# Fitting a nanobody to the strands of a putative esterase

A binder that lies across protein strands faces a problem of mixed chemistry. Nonpolar side chains need covering, yet they stand beside charged and polar groups that give up water only at a cost. Here the target is a putative esterase, possibly one domain of it, and the binder is a nanobody, numbered sequentially along its chain. Every structure and outcome below is a computed prediction, and no affinity has been measured.

Target sequence: MAEHETVVRWDDGSDVGPGTDELSGLDYMRKVVAGELPESPMSSHAALHVVSAGPGEVSVRCSPDESHFNRIGSVHGGLMCTLLDSALGGAVHTTVPAGTGFTSIDINVSYLRAVFPENAPLLCNARVTKPGRRVAFAEGEVVDARGKTVATATSTFLVFALEDRPRRRG

Starting nanobody: EVQLVESGGGQVETGGSLRLSCQASGSTSRIILMAWFRQRPGKEREFVATIFGLFPSTTYGSSVKGRFTISRDNAKSTVYLQMNSLKPEDTAVYYCYAKRFGSESWGQGTQVTVSS

The two are predicted to dock like this:
């Protein structure tokens, strides 16, 4: 039985997150696209990269490999969900001002086609369908390198002022 | 809506070259990727090549890899397919394709005929 390994590295920025009180969400996401701020630690595990950010919209690239397989040798549906959740949250992030947090409260994913590494790169495009001060709605789709839509999703987010967020403990 | 117009098809001898063009018009700013597909006589439409709009990535079908090159001119909203070392089995109608969020568009196609 051959054993495989991969190395995953991420920045130790656990106290830095969405809705910082110094940057609007759009400015934050544009700095991530520009490489001036780091991707999330999960992005390192899931091979995700934010390639575009605009008002109410983001696009995230994913290049899955064999470490992302399910038991039958296709890309795990959980990776697709992670990609969609990241892009949907990123889209909402671009709509919030400084000092505003958000969190997903659902995600509804439809898997349309099986995905294999030869379908890479995958591109997830997400957009906010309804912004709001308390609740936001977003939708997204994942396309493969041949232009086929392989998954879609919708998601609902809670939006709140960071001053109302429970503090993390050290 | 996006409209796609192909040009550059024609007849060429085996080993020759052709360059196809696809000009997009309409709502082109939201195009995620553009691609070429082809339909050979008696066969189903098959993938030829893709180019993404948001990052520099191209993908080719196995039968054309190394011989065909896809490229784009964003200022002209135009995608090109440079076809070198053409073979009779490359004879097909070539279709331009554009993908946008939630929709897709196809051109009407341009005939390429490679003679022995």
């Amino acid at each position: 039985m051959a054993e495989h390994e991969t190395v995953v590295r991420w920045d130790d920025g656990s106290d830095v997150g969405p809705g910082t009180d110094e940057l609007s969400g759009l400015d934050y996401m544009r700095k991530v696209v520009a490489g001036e701020l780091p991707e999330s630690p999960m992005s390192s595990h899931a091979a995700l990269h934010v390639v575009s950010a605009g008002p109410g919209e983001v696009s995230v690239r994913c290049s899955p490999d064999e470490s992302h397989f399910n038991r039958i040798g296709s890309v795990h549906g959980g990776l697709m969900c992670t990609l969609l959740d990241s892009a949907l949250g990123g889209a909402v992030h671009t709509t919030v001002p400084a000092g505003t947090g958000f969190t997903s409260i659902d995600i509804n994913v439809s898997y349309l086609r099986a995905v294999f590494p030869e379908n890479a790169p995958l591109l997830c495009n997400a957009r906010v369908t309804k912004p709001g001060r308390r609740v936001a709605f977003a939708e997204g789709e994942v396309v493969d390198a041949r232009g086929k839509t392989v998954a879609t999703a919708t998601s609902t987010f809670l939006v709140f002022a960071l001053e109302d967020r429970p503090r993390r403990r050290g | 809506e996006v409209q796609l117009v192909e040009s550059g098809g024609g007849q060429v001898e085996t080993g020759g070259s052709l360059r196809l063009s696809c000009q997009a018009s309409g709502s082109t700013s939201r195009i995620i990727l553009m691609a070429w597909f082809r339909q050979r006589p008696g066969k189903e439409r098959e993938f030829v090549a893709t180019i993404f709009g948001l990052f520099p990535s191209t993908t080719y079908g196995s039968s054309v890899k190394g011989r065909f090159t896809i490229s784009r001119d964003n200022a002209k909203s135009t995608v090109y397919l440079q076809m070198n070392s053409l073979k009779p089995e490359d004879t097909a109608v070539y279709y331009c394709y554009a993908k946008r969020f939630g929709s897709e568009s196809w051109g009407q196609g341009t005939q390429v005929t490679v003679s022995s």

In the starting model, the binder's CDR2 loop covers target Val51, Pro121 and Leu123, while CDR3 lies over the strands bearing target Asn125, Arg127 and Glu141. CDR1 reaches target Glu57, and the framework meets the loop around target Arg146. Each round makes substitutions in the template, the best design so far, and is compared with it.

## CDR1 and CDR2

Round 1 pairs Arg30→Leu with Leu33→Phe in CDR1, and binding is predicted to worsen sharply. In the template, Arg30 forms a salt bridge with target Glu57, despite the like charge of target Arg127 nearby, and Leu33 rests against target Gly147. The variant cannot be placed on the target with confidence, so its contacts are unknown. Losing the salt bridge is a plausible cause, but the two substitutions are not separated. Neither is kept.

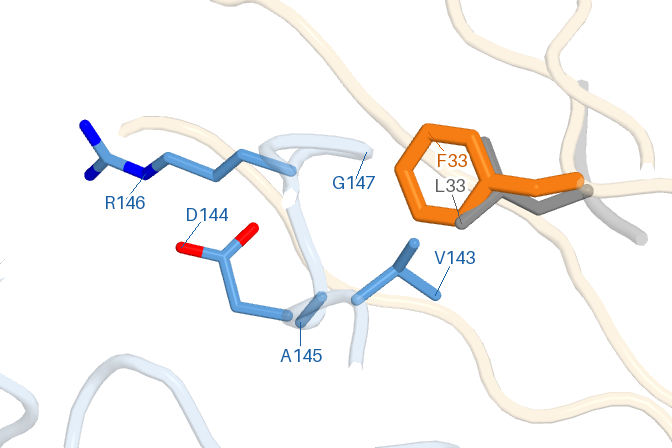
Leu33→Phe near target Val143 to Gly147, with the variant laid onto the earlier design's pose, the old side chain in gray, the new one in orange and target residues in blue. These views use one predicted model apiece and draw its polar contacts as dashes; a bond that most other predictions lack is treated as absent in the text.

Round 2 makes Gly53→Phe in CDR2, which, from what the model says, likely enhances binding. Neither residue makes a steady contact with the target, and the only gain is distant, where binder Tyr97 settles against target Gly147. Replacing a flexible glycine may restrain the loop, but the contacts do not explain the result. Phe53 joins the template.

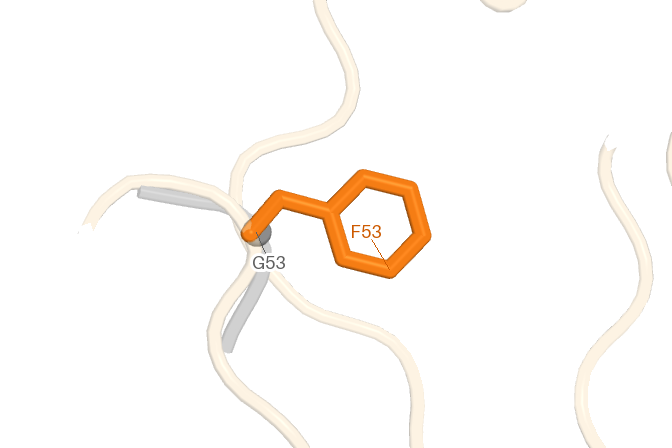
Gly53→Phe, with no target residue close enough to be drawn.

With Leu54→Phe installed in round 3, the nanobody is expected to prove an equivalent binder. Leu54 lies against target Val51 and Ser52, and the ring keeps these contacts while extending to target Ser59. Reaching a small polar residue apparently adds little to what leucine already covers. Leu54 stays.

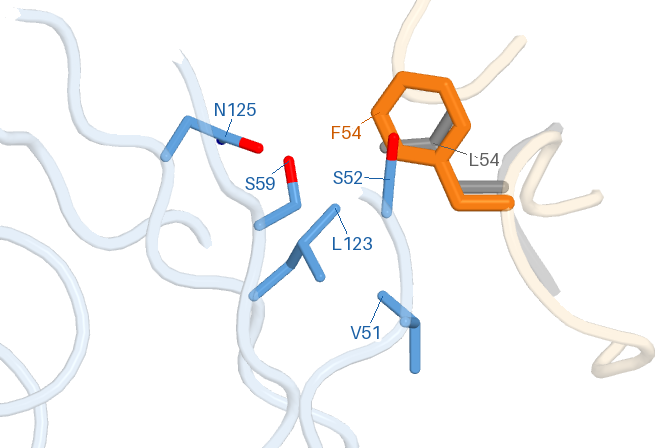
Leu54→Phe beside target Val51, Ser52 and Ser59.

## CDR3 and its surroundings

In round 4, predicted binding holds with Ser103→Gly. This CDR3 position has no lasting contact with the target in either form, so the hydroxyl seems dispensable. The template is unchanged.

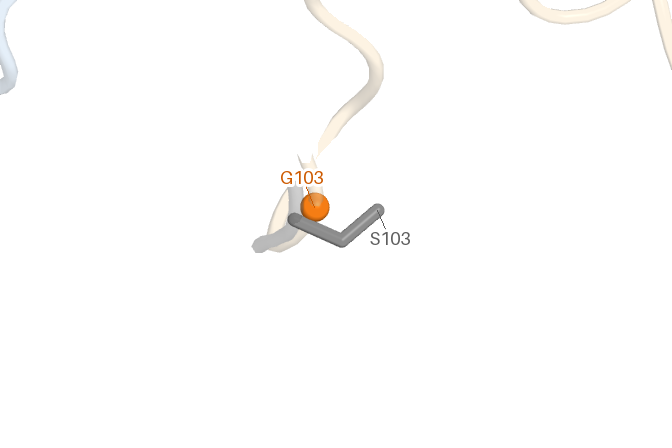
Ser103→Gly, with no target residue near enough to appear.

Round 5 tries Phe101→His, which the model suggests has no real effect on binding. Phe101 spreads over target Asn125, Arg127 and Glu139 to Glu141, whereas the smaller, more polar histidine keeps only Asn125. In CDR2, Leu54 trades target Ser52 for Leu123, and Phe52 leaves Leu123. That so much contact can go without penalty suggests that the ring at 101 contributes less than its footprint implies. Histidine is not adopted.

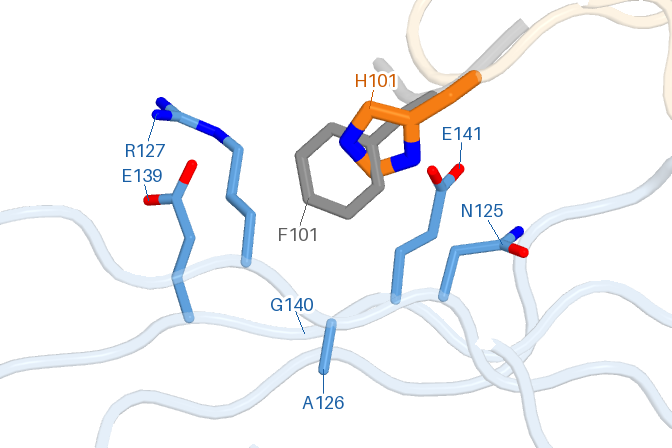
Phe101→His beside target Asn125, Arg127 and Glu139 to Glu141.

With Leu33→Phe and Gly102→Phe installed together in round 6, the design is predicted to be a superior binder. Phe33 keeps leucine's contact with target Gly147 and adds the nonpolar Leu123 and Val143. Phe102 preserves glycine's backbone hydrogen bond to target Glu141 and lays its ring across Asn125, Arg127 and Glu139 to Glu141. Long charged side chains have hydrocarbon stems, which can make a bed for such a ring.

Binder Phe101 moves from target Arg127 toward Glu57, Val58 and Ser59, while binder Ile32 and Thr50 loosen against target Leu123 and Ala145, respectively. Neither substitution can take sole credit, and both are carried forward. Since Phe33 is accommodated here, suspicion for round 1 falls more heavily on Arg30→Leu, although the background differs.

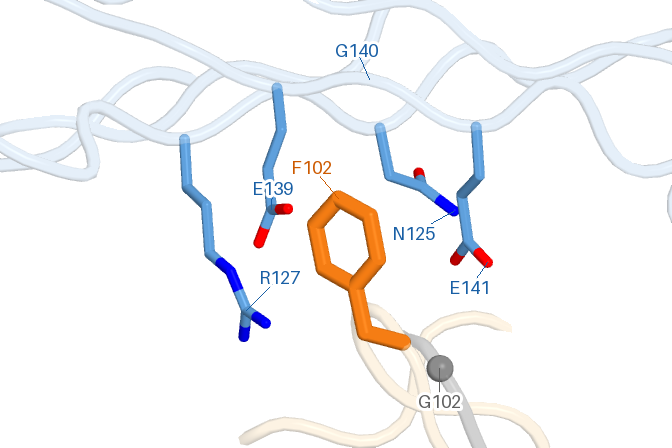
Gly102→Phe beside target Asn125, Arg127 and Glu139 to Glu141.

Binding with Ser57→Ala, in round 7, is computed to hold. The binder's Ser57, in CDR2, only grazes target Pro121, and alanine makes no steady contact. So marginal a touch seems to be worth little, and serine remains.

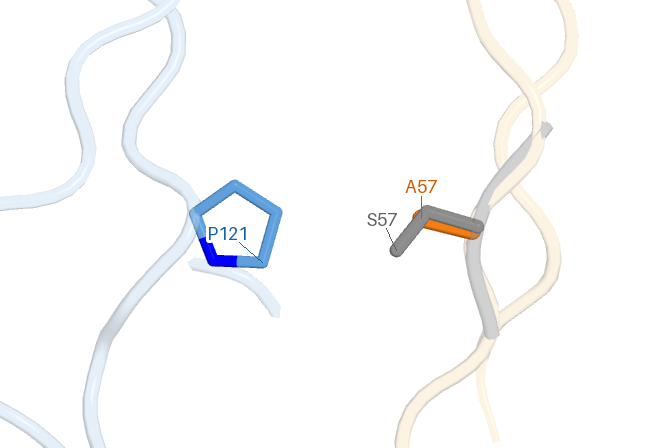
Ser57→Ala near target Pro121.

Round 8 introduces Arg100→Phe in CDR3, and by the model's account it likely leaves binding unaffected. Both residues merely brush target Glu141. Arginine forms no salt bridge there and the ring finds no surface to cover, which may explain the indifference. Arg100 is retained.

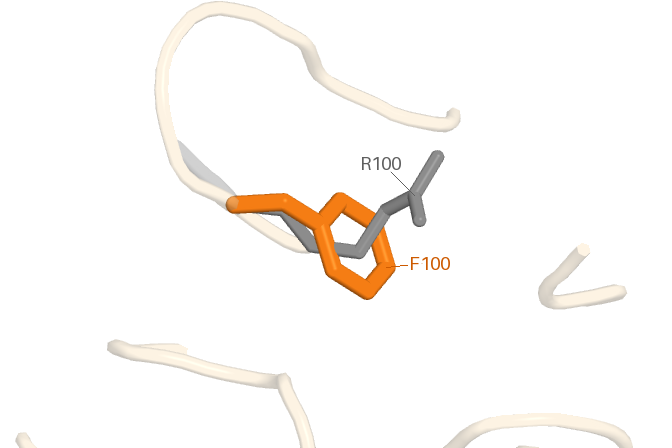
Arg100→Phe, with no target residue within drawing range.

## The tip of CDR3

With Phe101→Ser installed in round 9, the binder is expected to match the template. Serine gives up the ring's contacts with target Glu57, Val58 and Ser59, keeping Asn125. Meanwhile binder Phe102 gains target Ala126 and binder Ile32 regains target Leu123, which may compensate. As with histidine, a smaller residue is tolerated without advantage, so Phe101 stays.

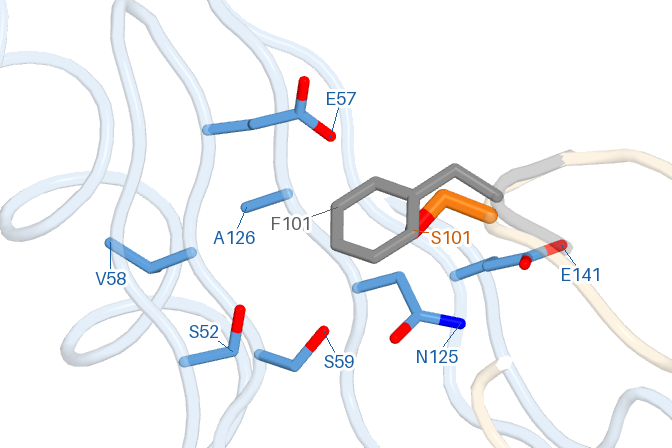
Phe101→Ser beside target Glu57, Val58, Ser59 and Asn125.

Round 10 makes Phe102→Arg, and modelled binding worsens greatly. Arginine keeps the backbone hydrogen bond to target Glu141 and adds a salt bridge to Glu139, but no longer covers Asn125, Arg127 or Gly140. Binder Phe101 shifts from target Glu57 and Val58 toward Arg127 and Glu139, and binder Phe33 loses target Val143. An exposed ion pair, it appears, is poor payment for a broad, flat contact. The template keeps Phe102.

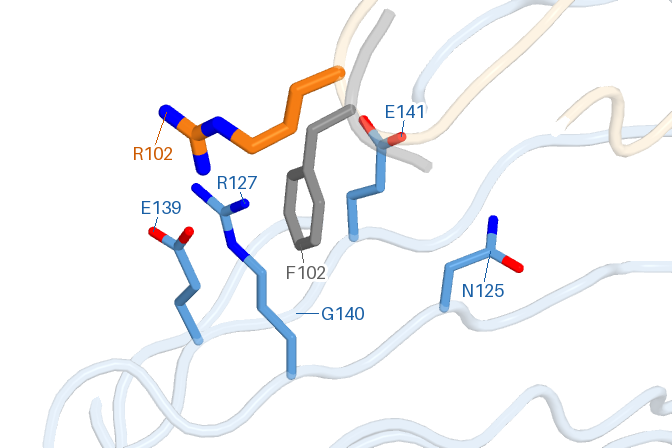
Phe102→Arg among target Asn125, Arg127, Glu139 and Glu141.

From what the model says, Phe102→Ser in round 11 likely diminishes binding severely. Serine scarcely reaches target Arg127 and Glu141, and the backbone hydrogen bond is gone. Binder Phe33, Phe52 and Phe55 all withdraw from target Leu123, although binder Ile32 gains it. Together with the arginine result, this suggests that the ring at 102 anchors the present template. Serine is discarded.

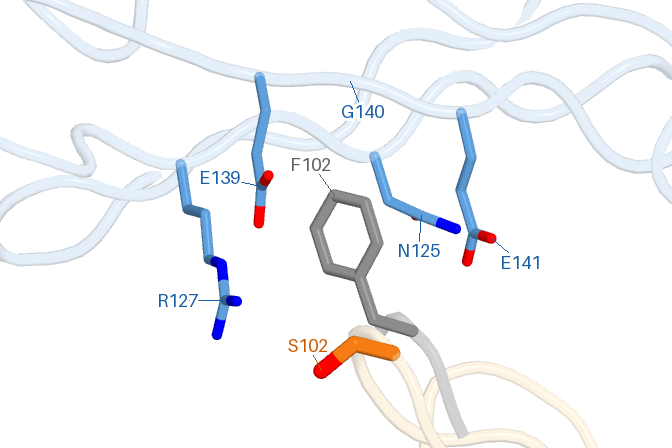
Phe102→Ser among target Asn125, Arg127, Glu139 and Glu141.

With Phe101→Trp installed in round 12, the nanobody is predicted to be an inferior binder. Tryptophan still meets target Glu57, Val58 and Asn125 but loses Ser59, and binder Phe33 parts from target Leu123. Because histidine and serine are tolerated here, excess bulk is a likelier cause than the lost Ser59 contact. Phe101 again stays.

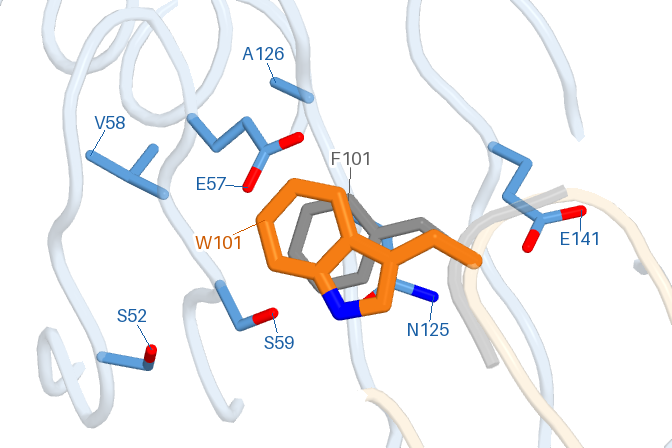
Phe101→Trp beside target Glu57, Val58, Ser59 and Asn125.

## The rim and the Leu123 patch

In round 13, binding with Ser57→Asp is predicted to hold. The binder's aspartate skims target Arg61 as well as Pro121, but forms no salt bridge. Merely placing opposite charges near each other seems insufficient, and the substitution is left out.

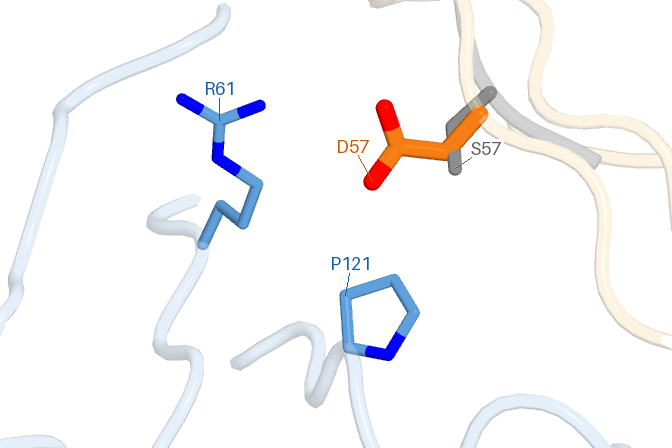
Ser57→Asp near target Arg61 and Pro121.

Round 14 makes Arg100→Lys, which the model indicates is likely neutral for binding. Lysine preserves both the positive charge and the faint contact with target Glu141. This agrees with the phenylalanine result in marking position 100 as peripheral, and the template stands.

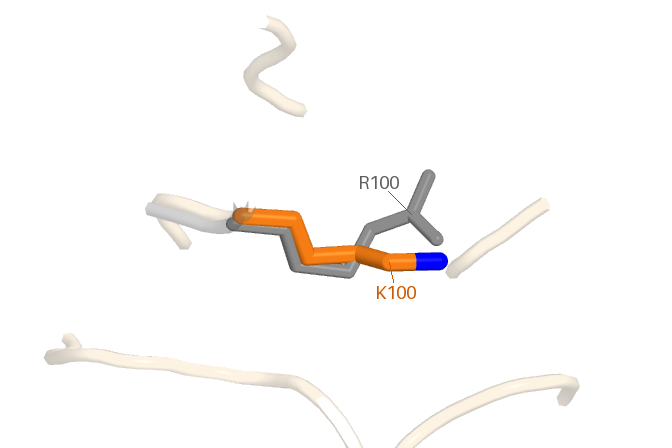
Arg100→Lys, with no target residue close enough to be shown.

With Ile32→Asn installed in round 15, the design is expected to prove a superior binder. In the template, this CDR1 isoleucine only lightly touches target Leu123 and Asn125. Asparagine sits against Leu123 and hydrogen-bonds to Asn125, plausibly giving that amide a partner that hydrocarbon cannot supply.

The neighbours also adjust. Binder Leu54 gains target Leu123 as binder Phe33, Phe52 and Phe55 release it, while Phe33 reaches target Ala145 and Phe101 reaches target Arg127. The benefit may therefore extend beyond the hydrogen bond. Asn32 enters the template.

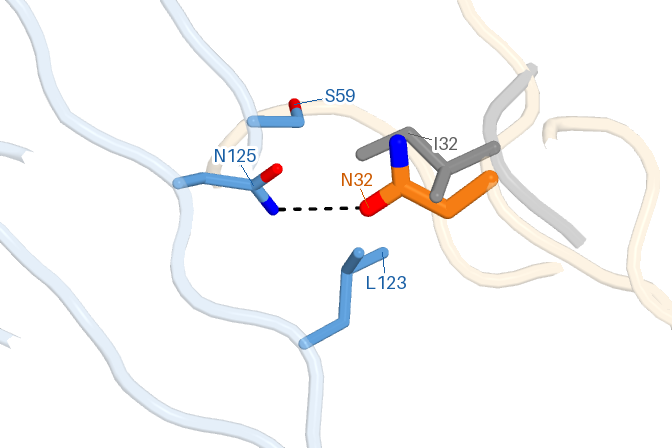
Ile32→Asn beside target Ser59, Leu123 and Asn125.

Round 16 tries Phe55→Trp in CDR2, and computed binding holds. Tryptophan retains phenylalanine's contacts with target Val51, Arg61 and Pro121 and adds Leu123, while framework Phe37 loses target Arg146. The gain and loss may cancel, and Phe55 is kept.

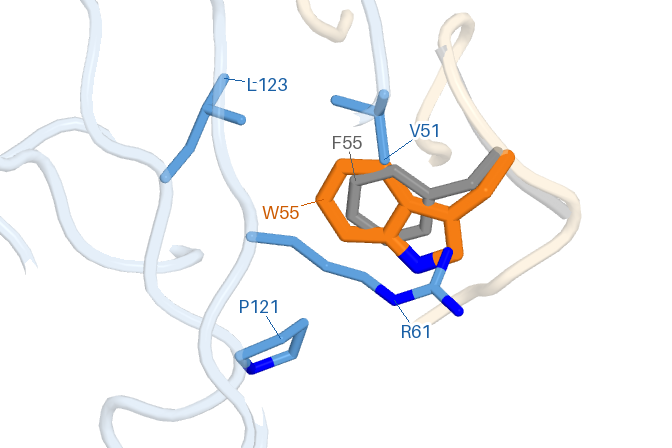
Phe55→Trp among target Val51, Arg61, Pro121 and Leu123.

## The whole interface

The best design is the one from round 15, carrying Ile32→Asn, Leu33→Phe, Gly53→Phe and Gly102→Phe. It is predicted to bind far better than the starting nanobody, and its interface is modelled with confidence.

Final nanobody: EVQLVESGGGQVETGGSLRLSCQASGSTSRINFMAWFRQRPGKEREFVATIFFLFPSTTYGSSVKGRFTISRDNAKSTVYLQMNSLKPEDTAVYYCYAKRFFSESWGQGTQVTVSS

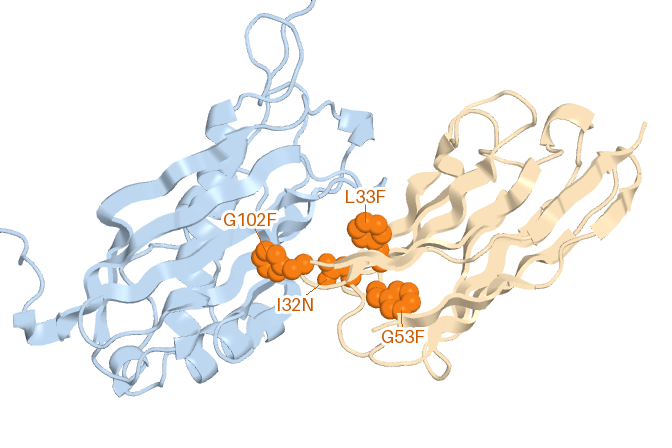
The whole final complex, with the target in pale blue, the binder in pale orange and the side chains that differ from the start as orange spheres.

The predictions favor a flat aromatic ring at binder position 102, covering target Asn125, Arg127 and Glu139 to Glu141 while its backbone bonds to Glu141. They also favor an amide at 32 facing target Asn125. Phenylalanine suits 33, beside target Val143, Ala145 and Gly147, although it is never tested alone, and helps at 53 for reasons that remain unclear.

Around these positions, binder Phe52, Leu54 and Phe55 cover the nonpolar patch of target Val51, Pro121 and Leu123, where larger side chains at 54 or 55 bring no predicted gain. Binder Arg30 and Lys99 form salt bridges with target Glu57 and Glu141. Binder Thr50 and Tyr97 hydrogen-bond to the backbone of target Ala145 and Gly147, and framework Phe37 and Phe47 flank target Arg146. None of these charged, hydrogen-bonding or framework residues is varied alone, so their importance is inferred from the models.

Binder positions 57, 100 and 103 accept the substitutions tried, and 101 tolerates smaller residues. The predictions argue against tryptophan at 101, against trading the ring at 102 for arginine or serine and, less certainly, against giving up the positive charge at 30.